The target was small ribosomal subunit protein bS6.

Target sequence: MRKYEVMIIIDPTVEERQVDSLMEKYLKVITDEKGTVDNVDVWGKRRLAYDIQKKSEGIYVVVNATCEPATIQELDRLLAIDEKIMRTKVMRPEIH

Starting binder: SERERETERELKFAFKALREAEEAGASEKEVRRPLRLFLVLLLTAGSKKVAREILKKHYKETVKFMKKYGLGFYSEEDEEFFEEVEKEVQ

This is the structural model for those sequences.
């Protein structure tokens, strides 16, 4: 298994409960494949999302995961076809 | 074009936030957020031309931030994009 960081931008009109529901669905892709969700950072569920909508577009989520390459590839594919997901980018955290 | 103006606005905004956080002496956690924002907007930009121009302008700082805060490429395409820009700023 390898460490990944997935940056996700969700449509700013999606409400907080829908963000939670949406993330639960996609994070299950990781755990169903025996991966681990190491951290989820939802930017400004109330405060930052509001400010970002004024200055930039979207609700920003960062997921840190430890999983198989095939698992993150499938997650990335599923996110790309969801109309509520505006942008995604998988990156690899550097190990110190 | 409208796409180009939109891309330029969002990238300029994101990079300004990143630079301001770093200049304010913000913690590692506080700088990683605008860095991630800038990178995702840059690498998924609607105008590749504008993204290239913005990255060229800020190339050294961007790479320095990525190293300092531990962010590397997953995508070979993204890595190649950075390499192409590096050659242009040499």
């Amino acid at each position: 298994m390898r460490k990944y960081e997935v940056m996700i931008i969700i449509d700013p009109t999606v409400e907080e409960r829908q963000v939670d529901s949406l993330m639960e669905k996609y994070l299950k892709v990781i755990t169903d494949e025996k991966g681990t969700v190491d951290n989820v950072d939802v930017w400004g569920k109330r405060r930052l999302a509001y400010d970002i909508q004024k200055k930039s577009e979207g609700i920003y989520v960062v997921v840190n995961a430890t999983c198989e390459p095939a698992t993150i590839q499938e997650l990335d594919r599923l996110l790309a076809i969801d109309e509520k997901i505006m942008r995604t980018k998988v990156m690899r955290p550097e190990i110190h | 074009s409208e796409r180009e103006r939109e891309t330029e606005r969002e990238l300029k905004f994101a990079f300004k936030a990143l630079r301001e956080a770093e200049e304010a002496g913000a913690s590692e956690k506080e700088v990683r957020r605008p860095l991630r924002l800038f990178l995702v907007l840059l690498l998924t930009a609607g105008s590749k031309k504008v993204a290239r121009e913005i990255l060229k302008k800020h190339y050294k700082e961007t790479v320095k931030f990525m190293k300092k805060y531990g962010l590397g490429f997953y995508s070979e395409e993204d890595e190649e994009f950075f390499e192409e820009v590096e050659k242009e700023v040499q």

Every structure and binding outcome described here was predicted by computer, and none was measured.

## Design 1: F13G/S75Y

F13G/S75Y left predicted binding about where it began. Neither binder position had held a steady contact. G13, in helix 1, only grazed the target, while Y75, in a loop, hydrogen-bonded to target D76 and the V90 backbone and lay against K89. The binder also shifted and lost some helix 2 packing, perhaps offsetting those gains. The starting binder remained the current lead.

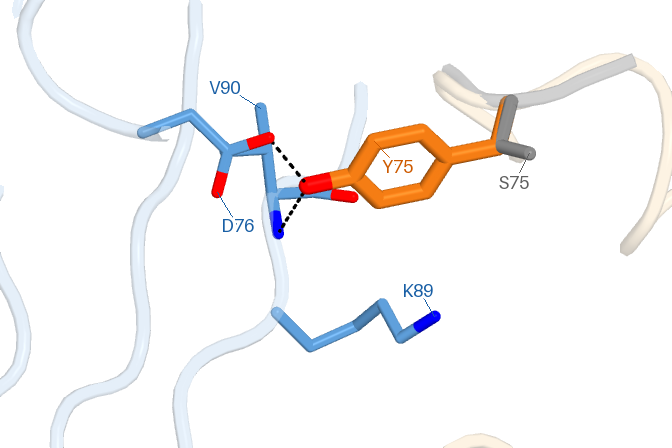
S75Y beside target D76, K89 and V90, with the old side chain gray, the new one orange and target residues blue. Here and below, any dashes link polar atoms that lie close in one sampled model; the text counts only contacts that most of the models share.

## Design 2: E6D/R33L/Y74A

E6D/R33L/Y74A came out level in the prediction and was set aside. In a shifted pose, binder D6 met target Y50. L33, in helix 2, gave up the salt bridge to target D41 but lay against W43 and Y60. In the binder's loop, A74 still reached target Y4, V90 and M91, suggesting that the ring was dispensable.

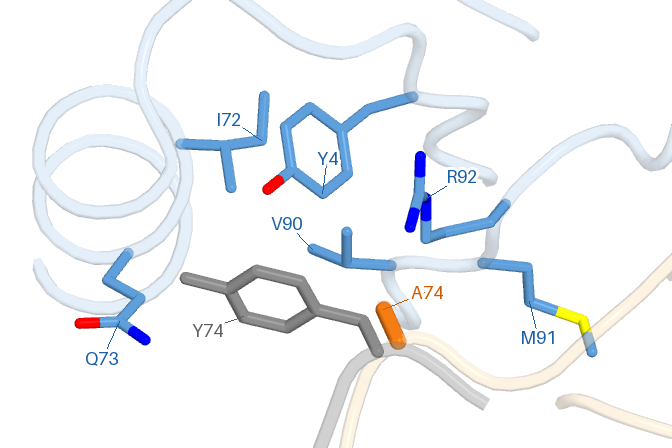
Y74A among target Y4, I72, V90, M91 and R92.

## Design 3: R33K/T44F

R33K/T44F was expected to reduce affinity sharply. In the current lead, binder R33 paired with target D41, and T44, also in helix 2, hydrogen-bonded to target R87. Lysine preserved the charge, whereas phenylalanine removed a hydroxyl and added bulk, making it the likelier culprit. The new complex was too uncertain to confirm that.

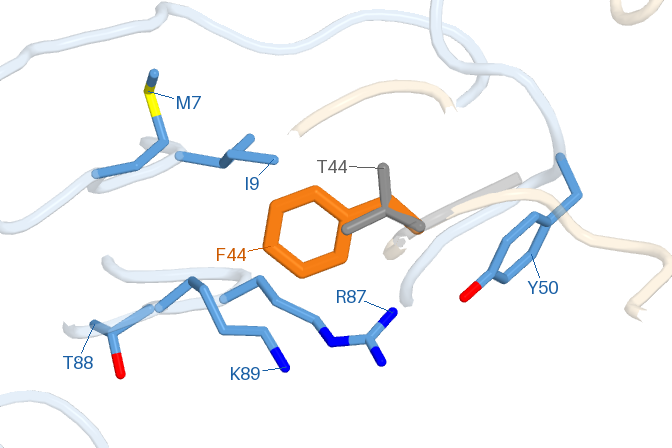
T44F near target I9, R87 and K89, with the old binder laid onto the new pose.

## Design 4: E10Q/L37E

With E10Q/L37E, the binder was predicted to bind far more weakly and could not be placed reliably. Glutamine removed the charge that binder E10 had offered target R87. Glutamate put a charge where binder L37 had nestled against target W43 and Y60, probably a poor match for those rings. Either replacement could have contributed.

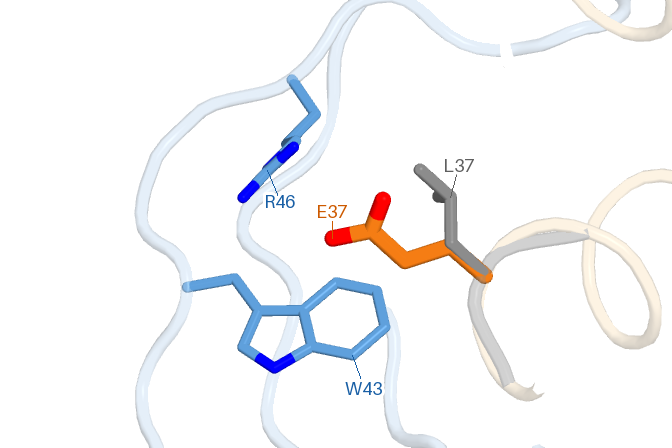
L37E near target W43 and R46, with the old binder overlaid on the new pose.

## Design 5: R33P/L71W

R33P/L71W was predicted to diminish binding. Binder P33 still touched target W43 but lost the salt bridge to D41, and proline, lacking a backbone NH, may have strained helix 2. In the loop, W71 settled against target E5 and M91, where leucine had made only glancing contacts, yet this did not rescue the pair.

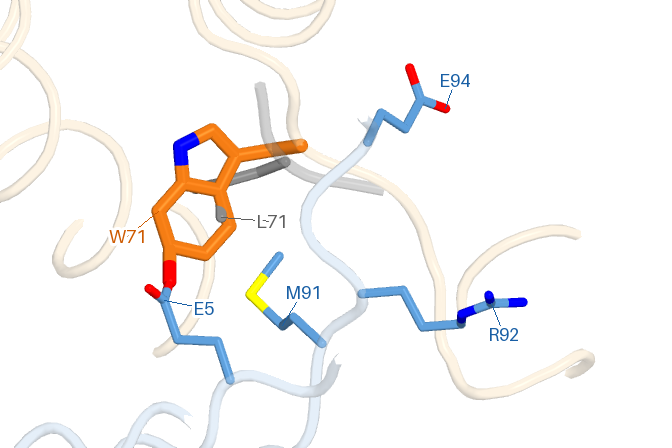
L71W alongside target E5, M91, R92 and E94.

## Design 6: V40W/G72Q

V40W/G72Q came out far behind in the prediction, with no dependable binding arrangement. Binder V40, in helix 2, had faced target strand residues M7, I9 and K89, where tryptophan may have been too large. Binder G72 had bonded backbone to backbone with target R92, an approach that a side chain might have disturbed.

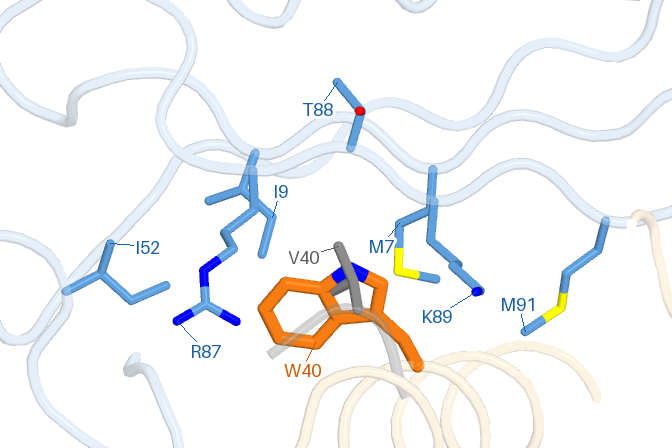
V40W amid target M7, I9, K89 and M91.

## Design 7: R9A/F73Q

The R9A/F73Q design was expected to be a much weaker binder. Binder R9, in helix 1, had lacked a steady partner, while F73, in the loop, had rested on target M91. Exchanging that hydrophobic ring for a polar amide seemed the more plausible cause, although no trustworthy structure emerged to show it.

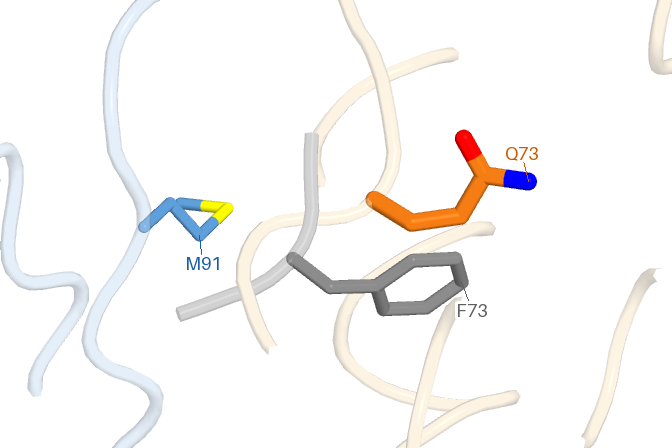
F73Q next to target M91.

## Design 8: F13W/G70V

A large loss of affinity was predicted for F13W/G70V, and the binder's placement became uncertain. Binder F13 had made no lasting contact, but G70 had joined the loop to target E94 through a backbone hydrogen bond. Branched valine may have resisted a conformation that glycine adopted easily, though the tryptophan could not be excluded.

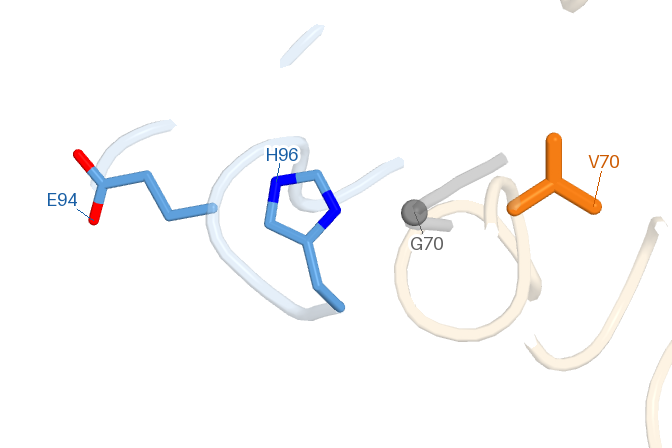
G70V near target E94 and H96.

## Design 9: E6L/T7V/E76D

E6L/T7V/E76D made little difference to predicted binding. In helix 1, L6 leaned on target Y50 and V7 brushed it. Binder D76, in helix 4, found no steady partner, like the glutamate before it. Extra hydrophobic contact at target Y50 apparently offered little, and the starting binder stayed the current lead.

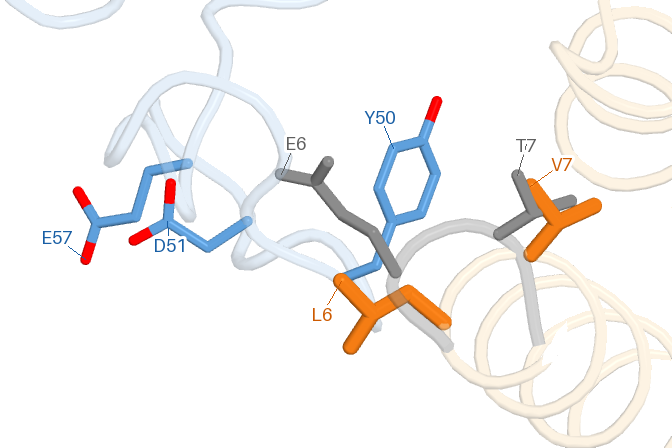
E6L/T7V beside target Y50, D51 and E57.

## Design 10: L41Q/T44Y

L41Q/T44Y was predicted to diminish binding severely. Both helix 2 residues had engaged target R87, L41 by packing and T44 by a hydrogen bond. Tyrosine retained a hydroxyl but carried it much farther out, possibly crowding the site. Without a reliable pose, the new contacts could not be read.

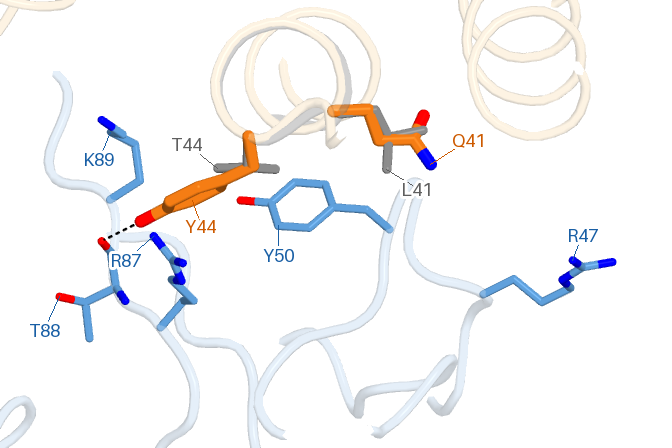
L41Q/T44Y near target Y50, R87 and K89, with the old binder superimposed on the new pose.

## Design 11: V40A/S75Y

V40A/S75Y was expected to enhance affinity and became the current lead. Binder A40 kept contact with target M7 while releasing I9 and K89. One helical turn away, binder R36 gained hydrogen bonds to the backbones of target E5 and K89, as though alanine had let the helix settle closer.

Binder Y75 again bonded to target D76 and covered K89 and V90. Since S75Y had brought no net gain alongside F13G, the alanine or the combination probably mattered.

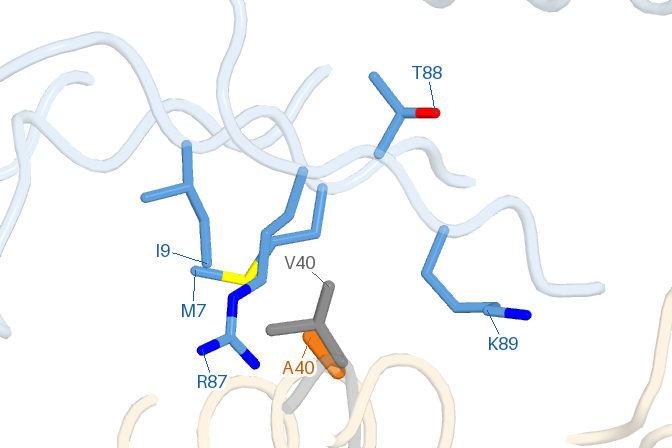
V40A facing target M7, I9 and K89.

## Design 12: Y74V/Y75K

Y74V/Y75K was predicted to bind about as tightly as the current lead and was not kept. Binder V74 held the tyrosine's contacts except for target I72. Binder K75 exchanged ring packing and a hydrogen bond for a salt bridge to target D76, apparently another workable way to meet that acid.

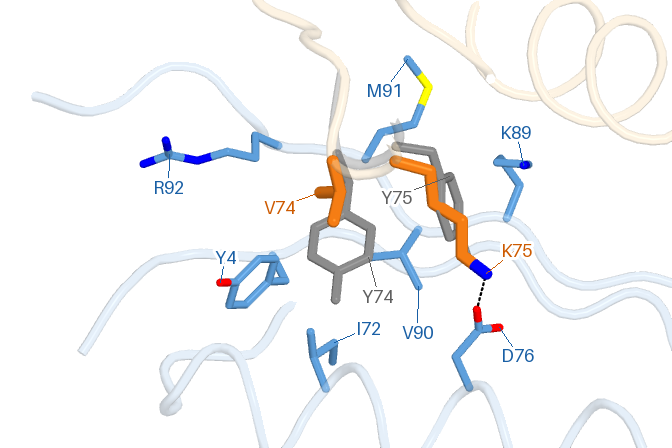
Y74V/Y75K among target Y4, I72, D76 and V90.

## Design 13: R33L/L37V

R33L/L37V fell far behind the current lead in the prediction. Binder L33 lost the pairing with target D41, and V37 left target W43 and Y60, touching M7 and L48. Binder R36 also lost its hydrogen bonds to the target backbone. Because R33L had been tolerated in design 2, suspicion fell more on valine, which is shorter than leucine and less suited to helices.

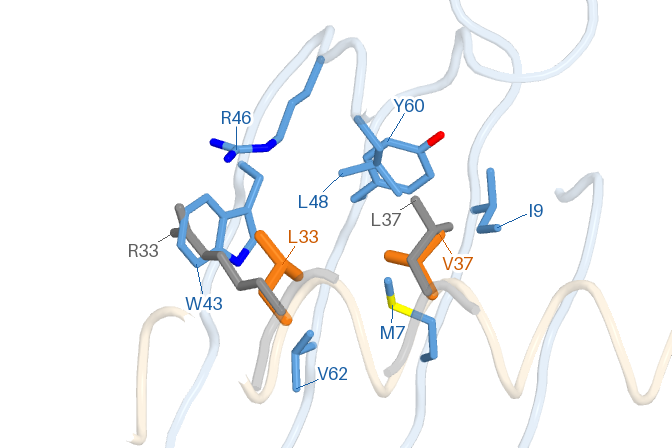
R33L/L37V with target M7, W43, L48 and Y60.

## Design 14: E6T/G70Q

E6T/G70Q was expected to give a much weaker binder. Binder position 6 had no steady contact before or after. Binder Q70 kept the backbone bond to target E94 and added hydrogen bonds to E94 and H96, so local contacts did not explain the drop. Elsewhere, binder R36 lost its hold on target M7 and the E5 and K89 backbones, hinting at a wider disturbance.

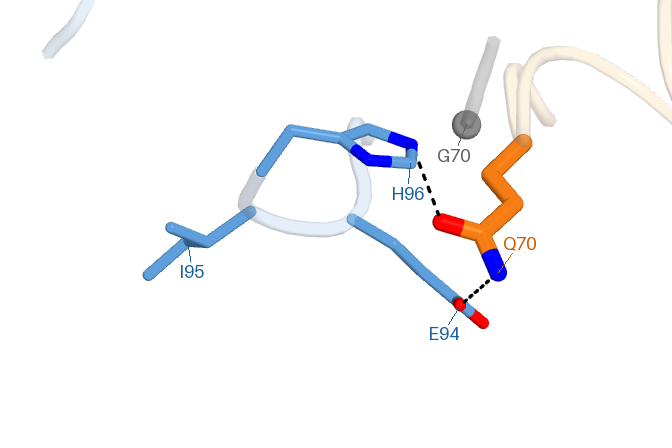
G70Q beside target E94, I95 and H96.

## Design 15: F13G/A17E/R36L

F13G/A17E/R36L was predicted to boost binding slightly, and all three replacements entered the current lead. Binder L36 surrendered arginine's salt bridge and hydrogen bonds but fitted against target E5, M7, V62 and M91. That largely hydrophobic patch plausibly suited leucine. G13 and E17 in helix 1 only skimmed the target, though their share could not be separated.

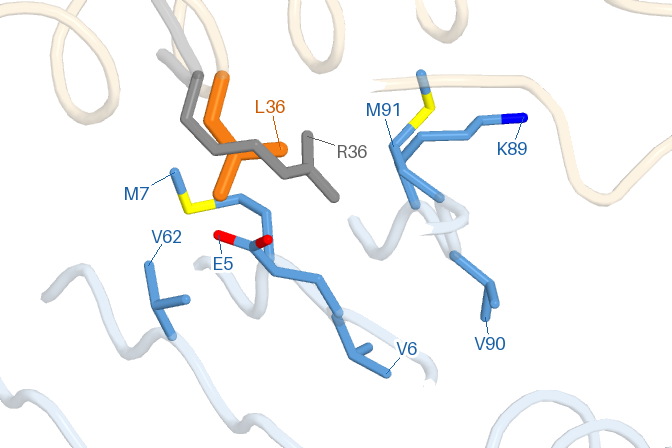
R36L against target E5, M7, V62 and M91.

## Design 16: T44F/L71W/G72E

With T44F/L71W/G72E, binding was predicted to be far weaker. Binder F44 gained packing against target I9 and T88 but lost the hydrogen bond to R87, and binder W71 rested on target M91. Binder E72 kept its backbone bond while bringing a negative charge near target E94. The pose shifted, parting binder E10 from target R87 and binder L36 from target M7 and V62. Both crowding and repulsion may have contributed.

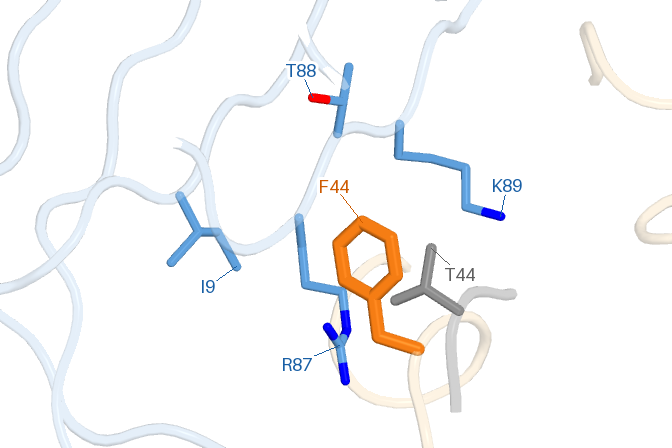
T44F with target I9, R87, T88 and K89.

## Design 17: R9A/Y74A

R9A/Y74A came out slightly ahead in the prediction and became the current lead. Binder position 9 hardly met the target in either form. Binder A74 gave up target P69, I72 and R92 but sat against Y4, V90 and M91, while its neighbor Y75 gained packing on target D76. The loop may have seated more comfortably, but the contacts offered no clear reason for the gain.

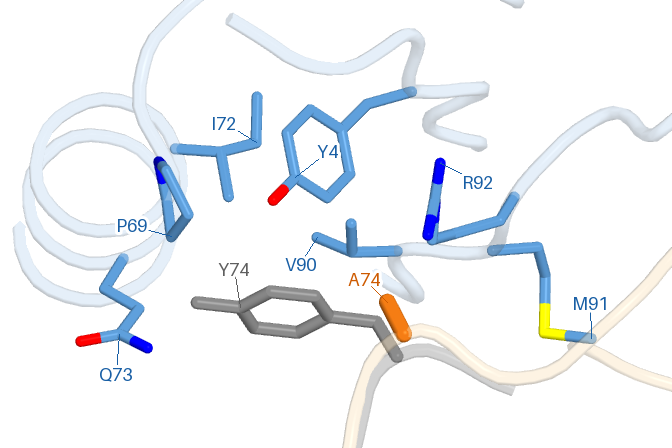
Y74A near target Y4, P69, I72, V90 and M91.

## Design 18: E10W/R33F

E10W/R33F was expected to reduce affinity slightly. Binder W10 spread over target L48, Y50, S56 and M86, and binder F33 over target M7, W43, R46, Y60 and V62. The price was the salt bridges to target R87 and D41, which all that aromatic packing apparently did not quite repay.

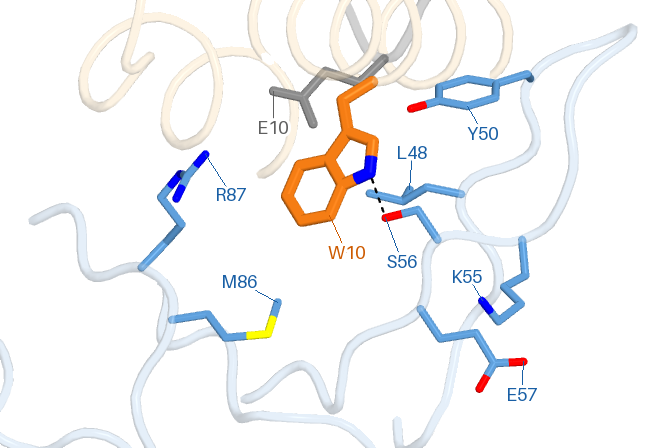
E10W among target L48, Y50, S56, M86 and R87.

## Design 19: R33L/K68R

The R33L/K68R design was predicted to bind more weakly than the current lead. Binder L33 kept target W43 but lost D41, and binder L37 and L39 also lost packing. Position 68, in helix 3, had no steady target contact either way. That pointed toward R33L, whose cost seemed to depend on the surrounding sequence, given design 2.

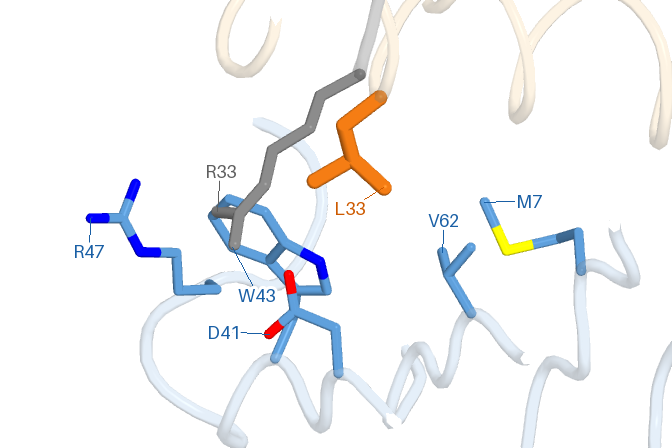
R33L near target M7, D41 and W43.

## The overall best and what the predictions favored

Design 17 was the overall best, predicted to bind far more tightly than the starting binder, with a confidently modelled interface. It carried R9A/F13G/A17E/R36L/V40A/Y74A/S75Y.

Final binder: SERERETEAELKGAFKELREAEEAGASEKEVRRPLLLFLALLLTAGSKKVAREILKKHYKETVKFMKKYGLGFAYEEDEEFFEEVEKEVQ

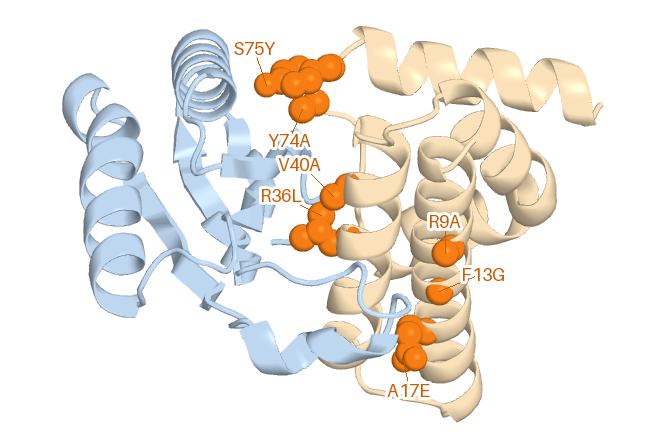
The final complex, with the target pale blue, the binder pale orange and side chains that differ from the start as orange spheres.

The predictions favored a helix presenting modest hydrophobic side chains to the target's strands around M7, V62 and M91: leucines at binder positions 36, 37, 39 and 43, and a small alanine at 40. Around them, binder E10, R32, R33 and D78 formed salt bridges with target R87, E5, D41 and K89, respectively, and the compact binder T44 hydrogen-bonded to target R87.

In the binder's loop, they favored glycines at 70 and 72, bonded to the backbones of target E94 and R92, and keeping phenylalanine at 73. Alanine sufficed at 74, and position 75 suited a partner for target D76, such as tyrosine.

They disfavored designs with aromatic bulk at binder positions 40 or 44, glutamate or valine at 37, proline at 33, glutamine at 73, or either loop glycine replaced, although each of these was tried only alongside other replacements. Added contacts alone were a poor guide: the predictions favored a close, uncrowded fit with its surrounding charge pairs intact.